A tryptophan set in a helix, with leucines and valines around it, marks the site of interest on a DUF6969 domain-containing protein from an unclassified Acidiphilium. The binder is a 68-residue minibinder that meets it with two helices. Nothing here is measured in a laboratory: every structure and every outcome is computed.

Target: MSGWRFFYHAHAVRERLRAEHGHFHIFTPGPAGGMGFTHLIGISVDVQGLPIRLFTTNRWVTDEAWQPAAAIGRRVLRPRLAGASPGDVACWLENLVVLFAPDIVALLYARDARMGSGIGPGDRRFEDRRLRIPSQTRVSLAAALRRLAAA

Starting binder: EKITEKEKEEAYEAHLEFMKYYLELLEIAAEGDPDDEDFKKRYKKTLKKVIKAGKKFNKKMEKLLRKA

Computed backbone of the complex, before any changes:
Amino acid sequence: MSGWRFFYHAHAVRERLRAEHGHFHIFTPGPAGGMGFTHLIGISVDVQGLPIRLFTTNRWVTDEAWQPAAAIGRRVLRPRLAGASPGDVACWLENLVVLFAPDIVALLYARDARMGSGIGPGDRRFEDRRLRIPSQTRVSLAAALRRLAAA
Amino acid sequence: EKITEKEKEEAYEAHLEFMKYYLELLEIAAEGDPDDEDFKKRYKKTLKKVIKAGKKFNKKMEKLLRKA
């Protein structure tokens, strides 16, 4: 059962002059028994479509059904975006997620560390507009591909 | 099996080709009238290129990830 989803936000042309064309948001299914989705990762791309940044978001940014890194981190190794149309685009994105899996998992745990211990569903930190991106890192496709040779 | 530099270069170029058509498709969708026949033709033609390029990238990347 998939149930994963994604979407892409393109920036206005003026904003793209800062080298970022836009970003993907990728979601995994929310907690069992509920309705909704948990934000897994954002992937920023430049004007040529090369990935340049991975980032996480606070709960308010996408109004997600929050789950801790420990609950969702292993899903990164087996993304299930099948069912999003067209299927070959979904598969392309799945492969990109797997390629960057170590970075994504690290960012999810860094996100949780930034949010702090003891955070529960009603915690005001989830609504803190000053905390939009708890963790992020720059990436490059070339560097990620070079790392595949490190066996 | 070893991953070659040529295989990595091919995956990189396939990604660029895919994103070229994907970003073009988004531009067509953002500015097109969905009831216009010229829009429908351009969108469908570009979508075919996106799907074809996606299949090419997926084949190359899955081979690399299997070897890793």
């Amino acid at each position: 059962m998939s149930g994963w989803r994604f979407f892409y936000h393109a920036h206005a042309v003026r904003e793209r002059l800062r080298a970022e064309h836009g970003h993907f948001h990728i979601f995994t299914p929310g907690p069992a028994g509920g309705m909704g989705f948990t934000h897994l990762i954002g992937i920023s791309v430049d004007v040529q479509g090369l990935p340049i940044r991975l980032f996480t978001t606070n709960r308010w940014v996408t109004d997600e059904a929050w789950q801790p890194a420990a609950a969702i981190g292993r899903r990164v190794l087996r993304p299930r975006l099948a069912g999003a149309s067209p299927g070959d685009v979904a598969c392309w994105l799945e492969n990109l997620v797997v390629l960057f899996a170590p970075d994504i998992v690290a960012l999810l745990y860094a996100r949780d560390a930034r949010m702090g211990s003891g955070i529960g569903p009603g915690d005001r930190r989830f609504e803190d507009r000053r905390l939009r991106i708890p963790s992020q890192t720059r990436v490059s496709l070339a560097a990620a591909l070079r790392r595949l040779a490190a066996a | 099996e070893k991953i070659t530099e040529k295989e990595k270069e091919e995956a990189y170029e396939a990604h660029l080709e895919f994103m070229k058509y994907y970003l073009e498709l988004l531009e067509i969708a953002a500015e097109g009238d969905p009831d216009d026949e010229d829009f429908k033709k351009r969108y469908k033609k570009t979508l075919k290129k996106v799907i074809k390029a996606g299949k090419k990238f997926n084949k190359k990347m899955e081979k690399l990830l299997r070897k890793a």

Each step makes replacements in the binder and is compared with the reference, the best design up to that point.

Step 1. Binder Met19, in the first helix, lies against the target's Gly49 and its tryptophan, Trp92. What does M19Y do?

Result: Predicted affinity falls sharply, and the reference stands. No reliable complex emerges. A rigid ring may not fit where flexible methionine does.

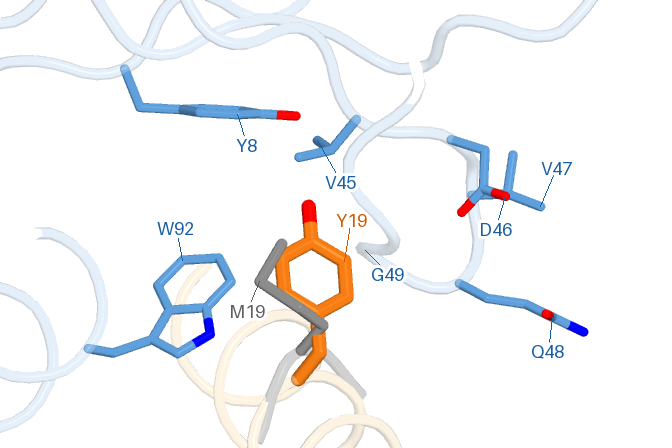
M19Y near target Gly49 and Trp92, with the old side chain gray, the new one orange and target residues blue. The close-ups each come from a single predicted structure, whose polar contacts are dashed; only those that persist from model to model count as bonds in the text.

Step 2. One turn along, binder Leu23 touches target His21. How does L23F fare?

Result: Predicted affinity rises, and this becomes the reference. Phe23 keeps His21 and reaches the target's Tyr8, Val45, Val47 and Gly49. The broad ring probably covers more of this largely nonpolar patch.

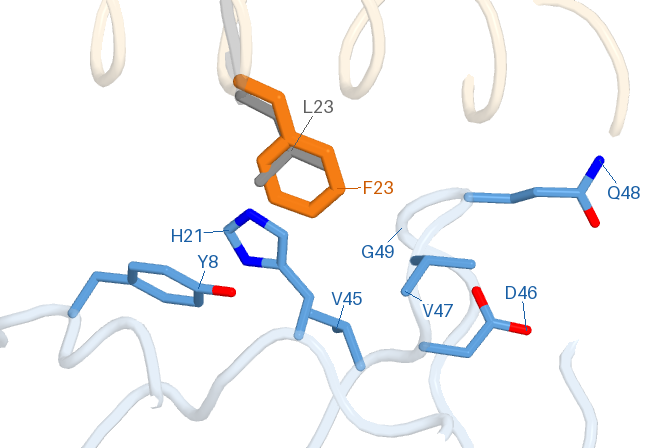
L23F with target Tyr8, His21, Val45, Val47 and Gly49.

Step 3. Binder Asn58, in the second helix, rests on target Cys91 and Trp92 and hydrogen-bonds to Asn95 and the backbone of Asp88 and Trp92. What follows from N58F?

Result: A large predicted loss, with no dependable pose, so it is dropped. Phenylalanine cannot make those hydrogen bonds and probably crowds the target's helix.

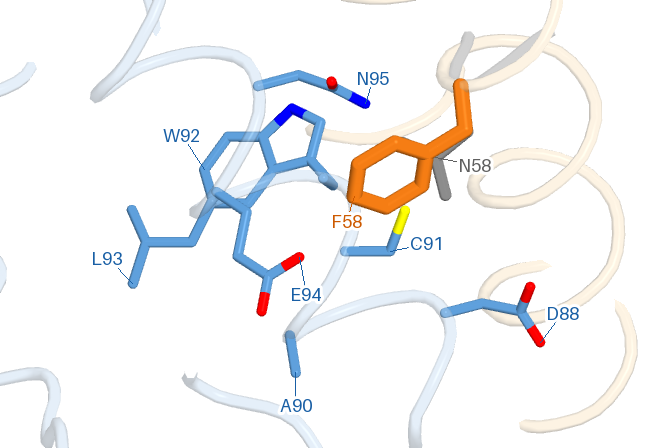
N58F overlaid on the earlier design's pose, beside target Asp88, Cys91, Trp92 and Asn95.

Step 4. Binder Lys8 touches target Leu145, Phe57 touches Trp92, and Met61 touches Asn95 and Leu145. What about K8L+F57V+M61R?

Result: Computed binding goes far down, the placement is uncertain, and the set is discarded. Less cover on Trp92 or a charge beside Leu145 could be responsible, but this step cannot separate them.

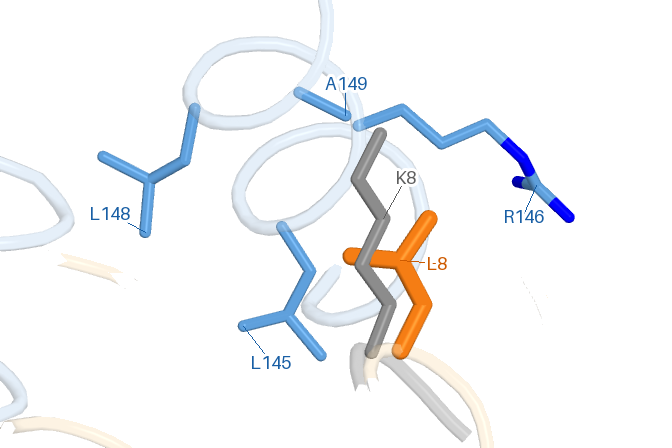
K8L beside target Leu145, Arg146 and Ala149.

Step 5. Binder Lys8 meets target Leu145, Phe23 covers the patch around His21, and Asn58 bonds to the Trp92 helix. What does K8A+F23K+N58Q bring?

Result: Predicted affinity is much lower, without a credible pose, and nothing is kept. Lysine brings charge to a nonpolar patch, and glutamine may be too long for asparagine's hydrogen bonds.

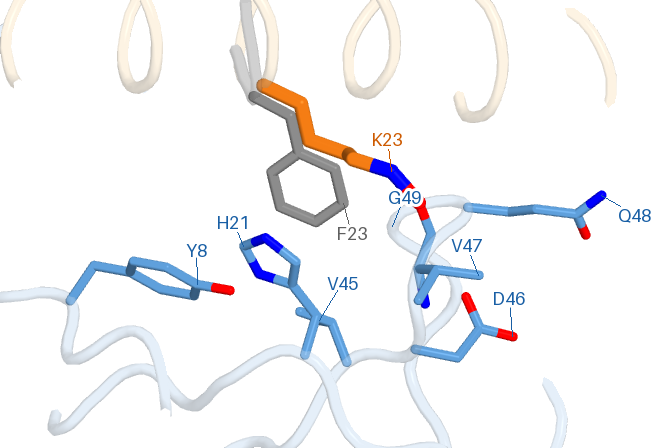
F23K with target Tyr8, His21, Val45 and Val47.

Step 6. Binder Leu64 only grazes target Leu145 and Leu148. Does L64V matter?

Result: It is predicted to weaken binding and is set aside. Val64 grazes the same pair, while binder Tyr12 loses Leu145. Valine, shorter and less suited to helices, may support the neighbouring residues less well.

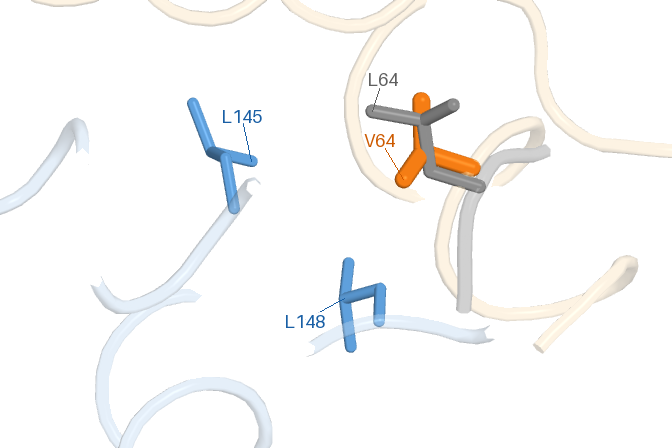
L64V near target Leu145 and Leu148.

Step 7. Binder Lys8 leans on target Leu145. What does K8L do alone?

Result: A predicted gain, and a new reference. Leu8 contacts the target's Leu145, Arg146 and Ala149, and binder Glu5 forms a salt bridge with Arg146. Leucine likely suits this greasy helix face and removes a positive charge near the arginine. The loss in step 4 thus points to the other replacements there.

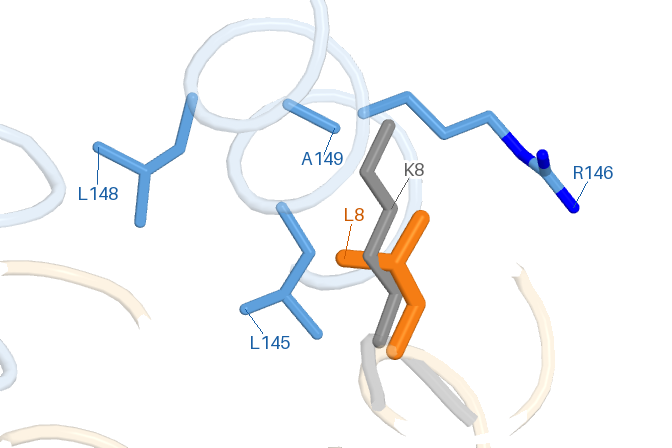
K8L with target Leu145, Arg146, Leu148 and Ala149.

Step 8. Binder Leu16 sits against Leu50, in a target loop. How does L16F compare?

Result: Predicted affinity drops steeply, so Leu16 stays. Phe16 contacts target Gln48 instead of Leu50, and binder residues 15, 19 and 23 each lose a contact. The ring seems to disturb how the first helix sits.

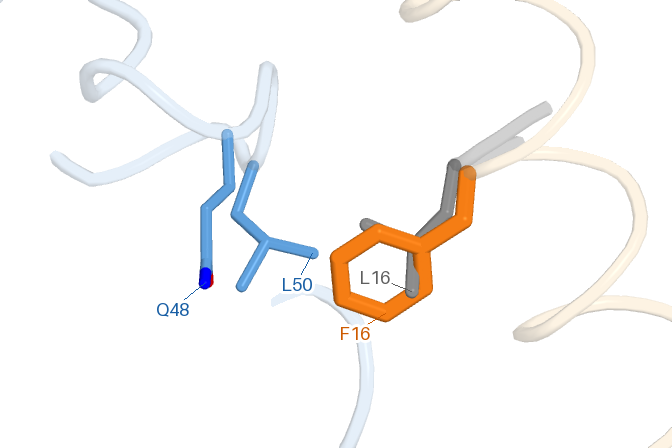
L16F beside target Gln48 and Leu50.

Step 9. Binder Leu8 lies along target Leu145, Arg146 and Ala149, Phe23 spans Tyr8, His21, Val45 and Gly49, and Lys55 touches Asp88. What comes of L8E+F23L+K55Y?

Result: Computed binding goes down, leaving the reference unchanged. Glu8 gives up Leu145, Leu23 keeps only His21, and Tyr55 moves to Pro86. The salt bridge to target Arg146 also goes. Reduced nonpolar contact is a plausible cause.

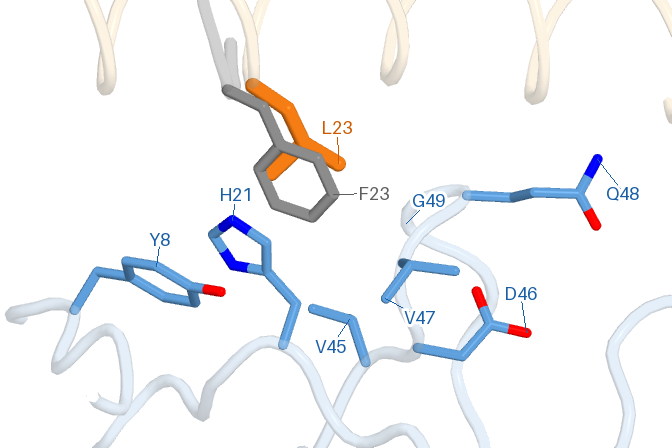
F23L with target Tyr8, His21, Val45 and Gly49.

Step 10. Binder Tyr12 contacts target Leu50, Leu141, Ala142 and Leu145; Phe18 contacts Val89 and Trp92; Leu65 contacts Val98 and Leu148. What is the effect of Y12R+F18L+L65Y?

Result: Predicted affinity is lower, and the set is not adopted. Tyr65 adds hydrogen bonds to the backbone of target Asn95 and Leu99, but Arg12 retains only Leu141 and Leu18 only Trp92. Losing the first helix's rings may outweigh those bonds.

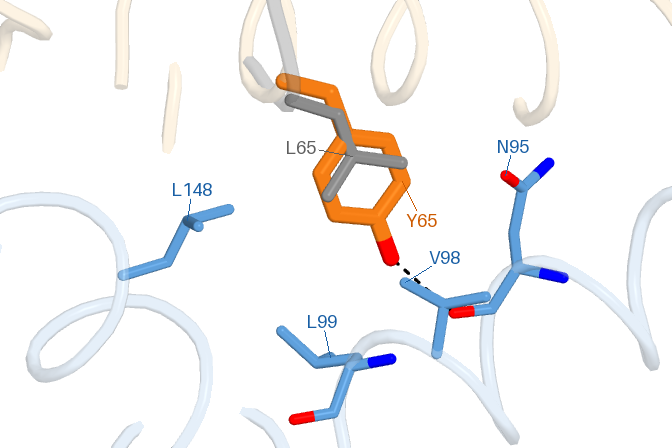
L65Y with target Asn95, Val98, Leu99 and Leu148.

Step 11. Binder Leu16 touches target Leu50, Phe23 the His21 patch, and Leu26 the target's Tyr8. How does L16R+F23L+L26F turn out?

Result: A large predicted loss, so none is retained. Arg16 still meets Leu50 and Phe26 still meets Tyr8, while Leu23 holds Tyr8 and His21. The salt bridge to target Arg146 disappears, but the contacts hardly explain so big a fall.

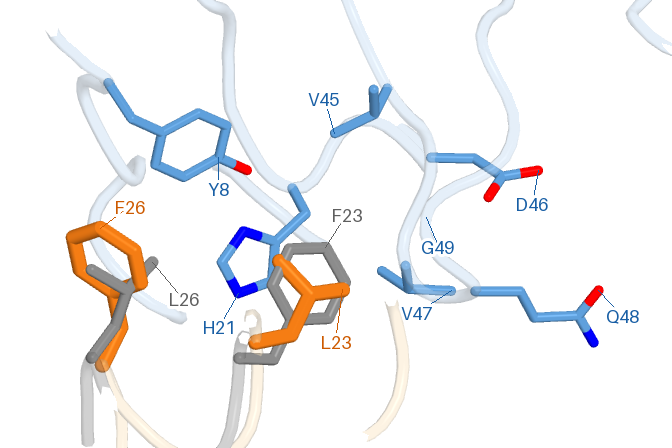
F23L and L26F near target Tyr8, His21 and Val45.

Step 12. Binder His15 hydrogen-bonds to the backbone of target Gly49 and touches Pro51, Trp92, Leu96 and Leu141. Binder Leu8 lies by Leu145, and Ile51 by Pro86 and Asp88. What does L8I+H15N+I51T do?

Result: Predicted affinity is essentially unchanged, and the reference stays. Asn15 keeps the Gly49 bond and adds one to Trp92, Ile8 remains on Leu145, and Thr51 just brushes Asp88. The replacements at 8 and 15 may preserve the chemistry that counts.

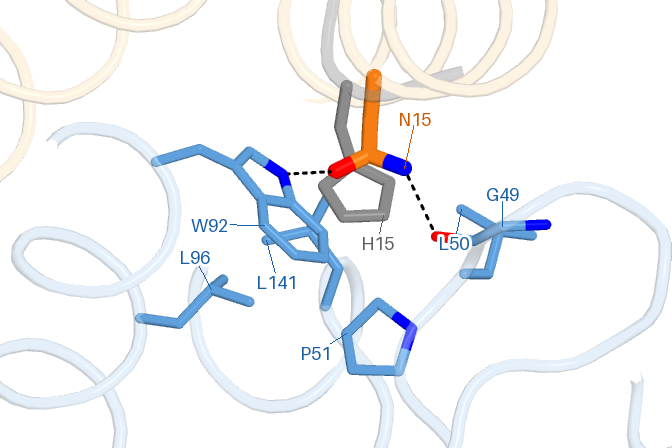
H15N with target Gly49, Leu50, Trp92 and Leu141.

Step 13. Binder Phe23 covers target Tyr8, His21, Val45 and Gly49. What happens with F23I?

Result: It is predicted to weaken binding greatly, and is rejected. Ile23 reaches only His21, and the salt bridge to target Arg146 is lost. Leucine made similarly sparse contact in the starting design, so isoleucine's branching next to the backbone may add to the cost.

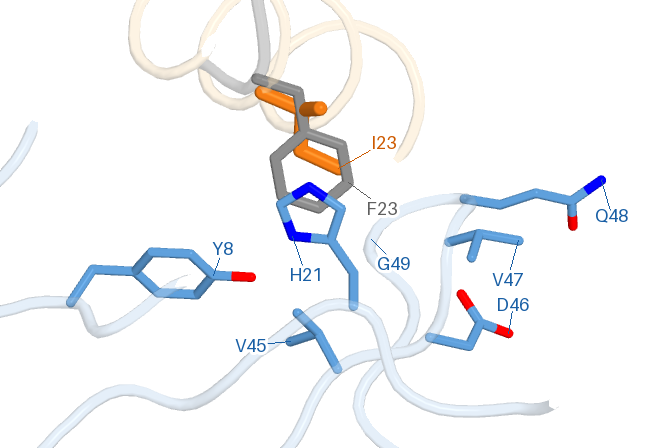
F23I with target Tyr8, His21, Val45 and Gly49.

Step 14. Binder Ala11 touches target Leu145, Phe23 the His21 patch, and Leu65 both Val98 and Leu148. What about A11V+F23L+L65F?

Result: Computed binding goes up, and all three enter the reference. Val11 stays on Leu145, Leu23 holds Tyr8 and His21, and Phe65 extends to the target's Asn95 and Leu99. Binder Glu62 gains a hydrogen bond to Asn95. Since phenylalanine beat leucine at 23 in step 2, the gain probably comes from fuller packing at 11, 65 or both.

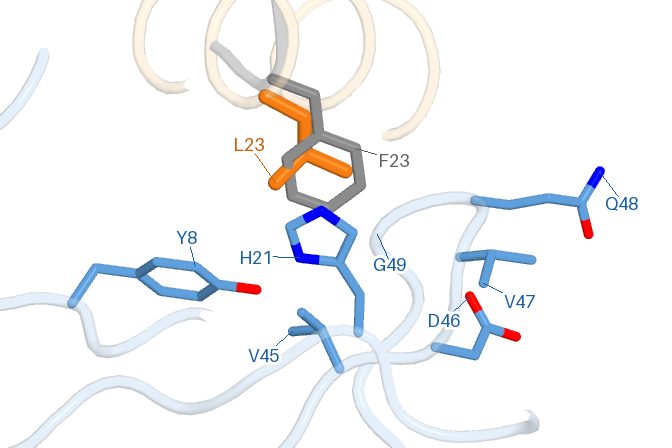
F23L near target Tyr8, His21 and Val45.

Step 15. Binder Tyr12 contacts target Leu50, Leu141 and Ala142, Leu23 contacts Tyr8 and His21, and Asn58 bonds to the Trp92 helix. How does Y12E+L23H+N58M fare?

Result: Predicted affinity plunges, no trustworthy pose appears, and the reference holds. Placing an acid among leucines and removing asparagine's hydrogen bonds are both plausible causes.

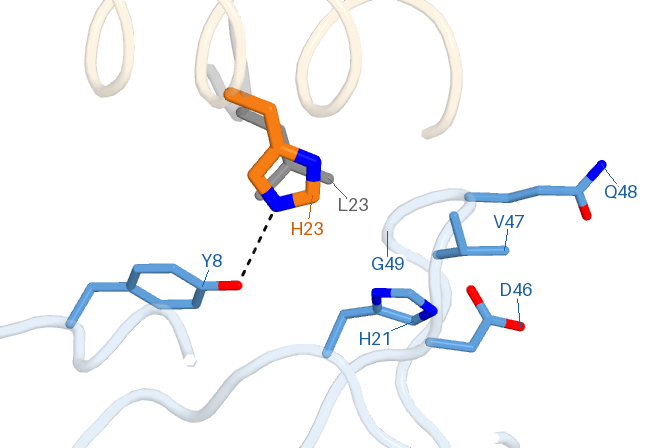
L23H beside target Tyr8 and His21.

Step 16. Binder Ile3 touches target Leu148 and Ala149, Met19 touches Phe24, Gly49 and Trp92, and Ala68 touches Leu148. What does I3V+M19W+A68M yield?

Result: A heavy predicted loss, and the set is abandoned. Trp19 adds the target's Tyr8, Val45 and Gln48 and a backbone hydrogen bond with Val47. Val3 loses Leu148, which Met68 keeps, and binder residues 12, 23 and 51 shed contacts. Taken with step 1, this suggests a large ring at 19 displaces the rest of the binder.

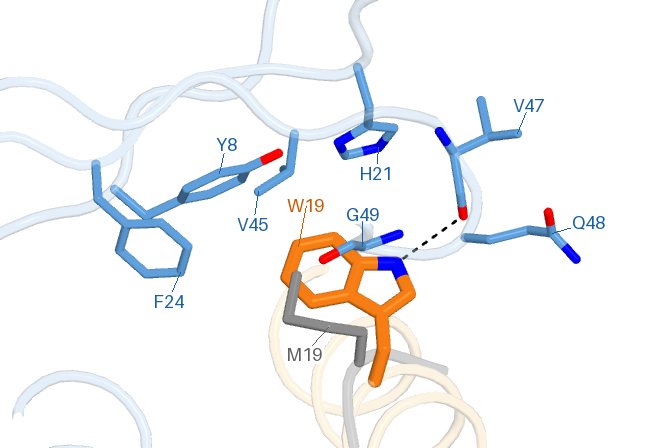
M19W with target Tyr8, Phe24, Val45, Val47 and Gly49.

Step 17. Binder His15 bonds to target Gly49 and lies against Trp92, Leu96 and Leu141. Binder Leu16 meets Leu50, and Ala68 meets Leu148. What follows from H15T+L16D+A68L?

Result: Computed binding goes down drastically, the pose is unresolved, and none carries forward. Threonine may be too short to reach Gly49, and aspartate is a poor partner for Leu50.

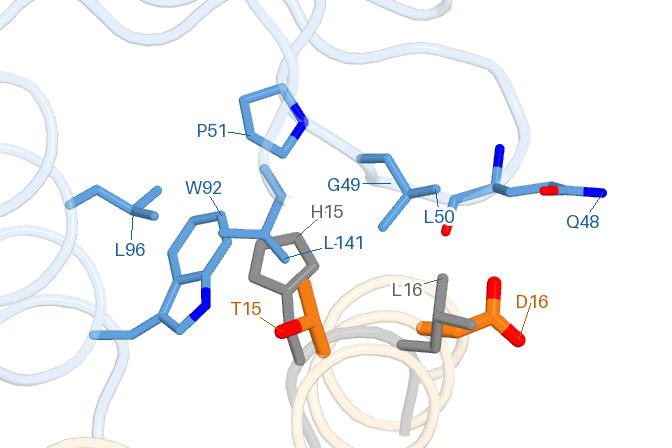
H15T and L16D near target Gly49, Leu50 and Trp92.

Step 18. Binder Tyr22 rests on target Phe24. What does Y22R do?

Result: Predicted affinity is far lower, so Tyr22 remains. Arg22 still touches Phe24, but binder His15 loses its Gly49 bond, Met19 loses Phe24, and Leu23 loses Tyr8. The aromatic pairing may help hold the first helix in position.

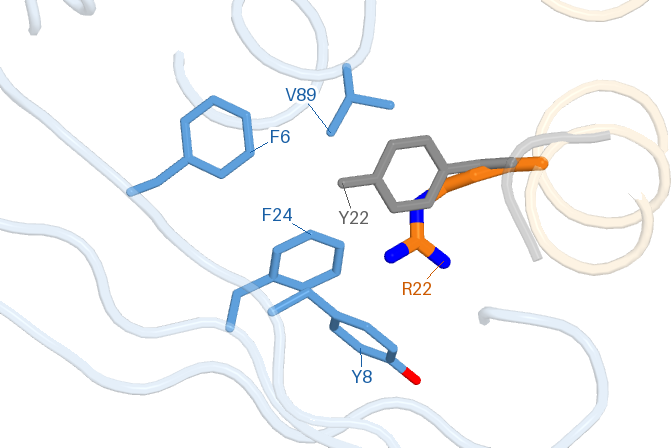
Y22R with target Phe6, Tyr8, Phe24 and Val89.

Step 19. Binder His15 bonds to target Gly49 beside Trp92, Gly54 skims Asp88, and Phe65 covers Asn95, Val98, Leu99 and Leu148. How does H15Y+G54V+F65L compare?

Result: Predicted affinity falls, and the reference is kept. Tyr15 preserves the Gly49 bond and Val54 presses on Asp88 and Trp92, but Leu65 loses Leu99, and binder residues 8, 18 and 19 lose contacts. Crowding near Trp92 or thinner packing at 65 could explain it.

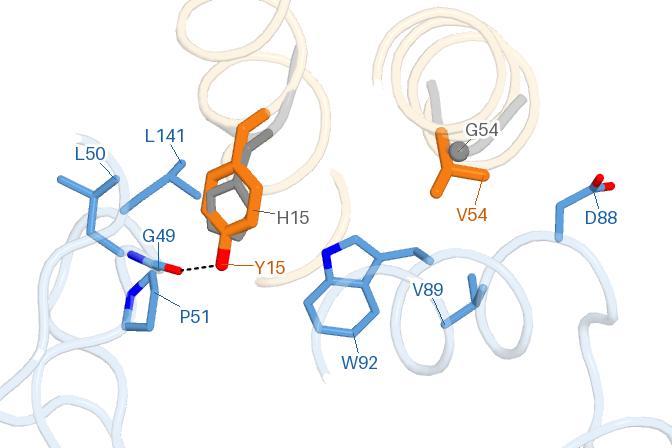
H15Y and G54V near target Gly49, Asp88 and Trp92.

The best design overall comes from step 14. It differs from the start by K8L+A11V+L65F and has much higher predicted affinity, with a confidently modelled interface.

Final binder: EKITEKELEEVYEAHLEFMKYYLELLEIAAEGDPDDEDFKKRYKKTLKKVIKAGKKFNKKMEKLFRKA

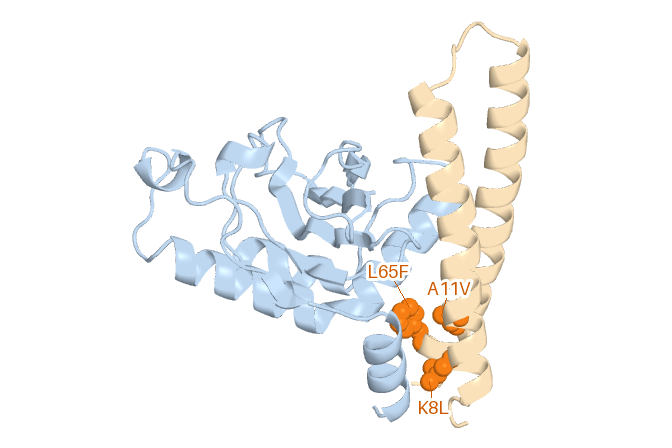
The final complex, target pale blue and binder pale orange, with side chains that differ from the start as orange spheres.

The predictions favor a binder that surrounds target Trp92 with His15, Phe18, Met19, Phe57 and Asn58. Position 15 appears to want a hydrogen-bond donor for the Gly49 backbone, with asparagine tolerated in one combination. Position 58 favors asparagine's compact amide, and position 19 a flexible nonpolar chain.

Around that core, the predictions favor nonpolar cover. Binder Leu8 and Val11 face target Leu145, Tyr12 and Leu16 meet Leu50, Tyr22 meets Phe24, and Phe65 lies across Val98, Leu99 and Leu148, with Leu64 nearby. At 23, phenylalanine does best among single replacements, though leucine serves in the final design.

They disfavor large rings at binder positions 16, 19 and 58, isoleucine at 23, valine at 64 and arginine at 22. Charges at 12, 16, 23 and 61 also look unfavorable, although these appear only alongside other replacements.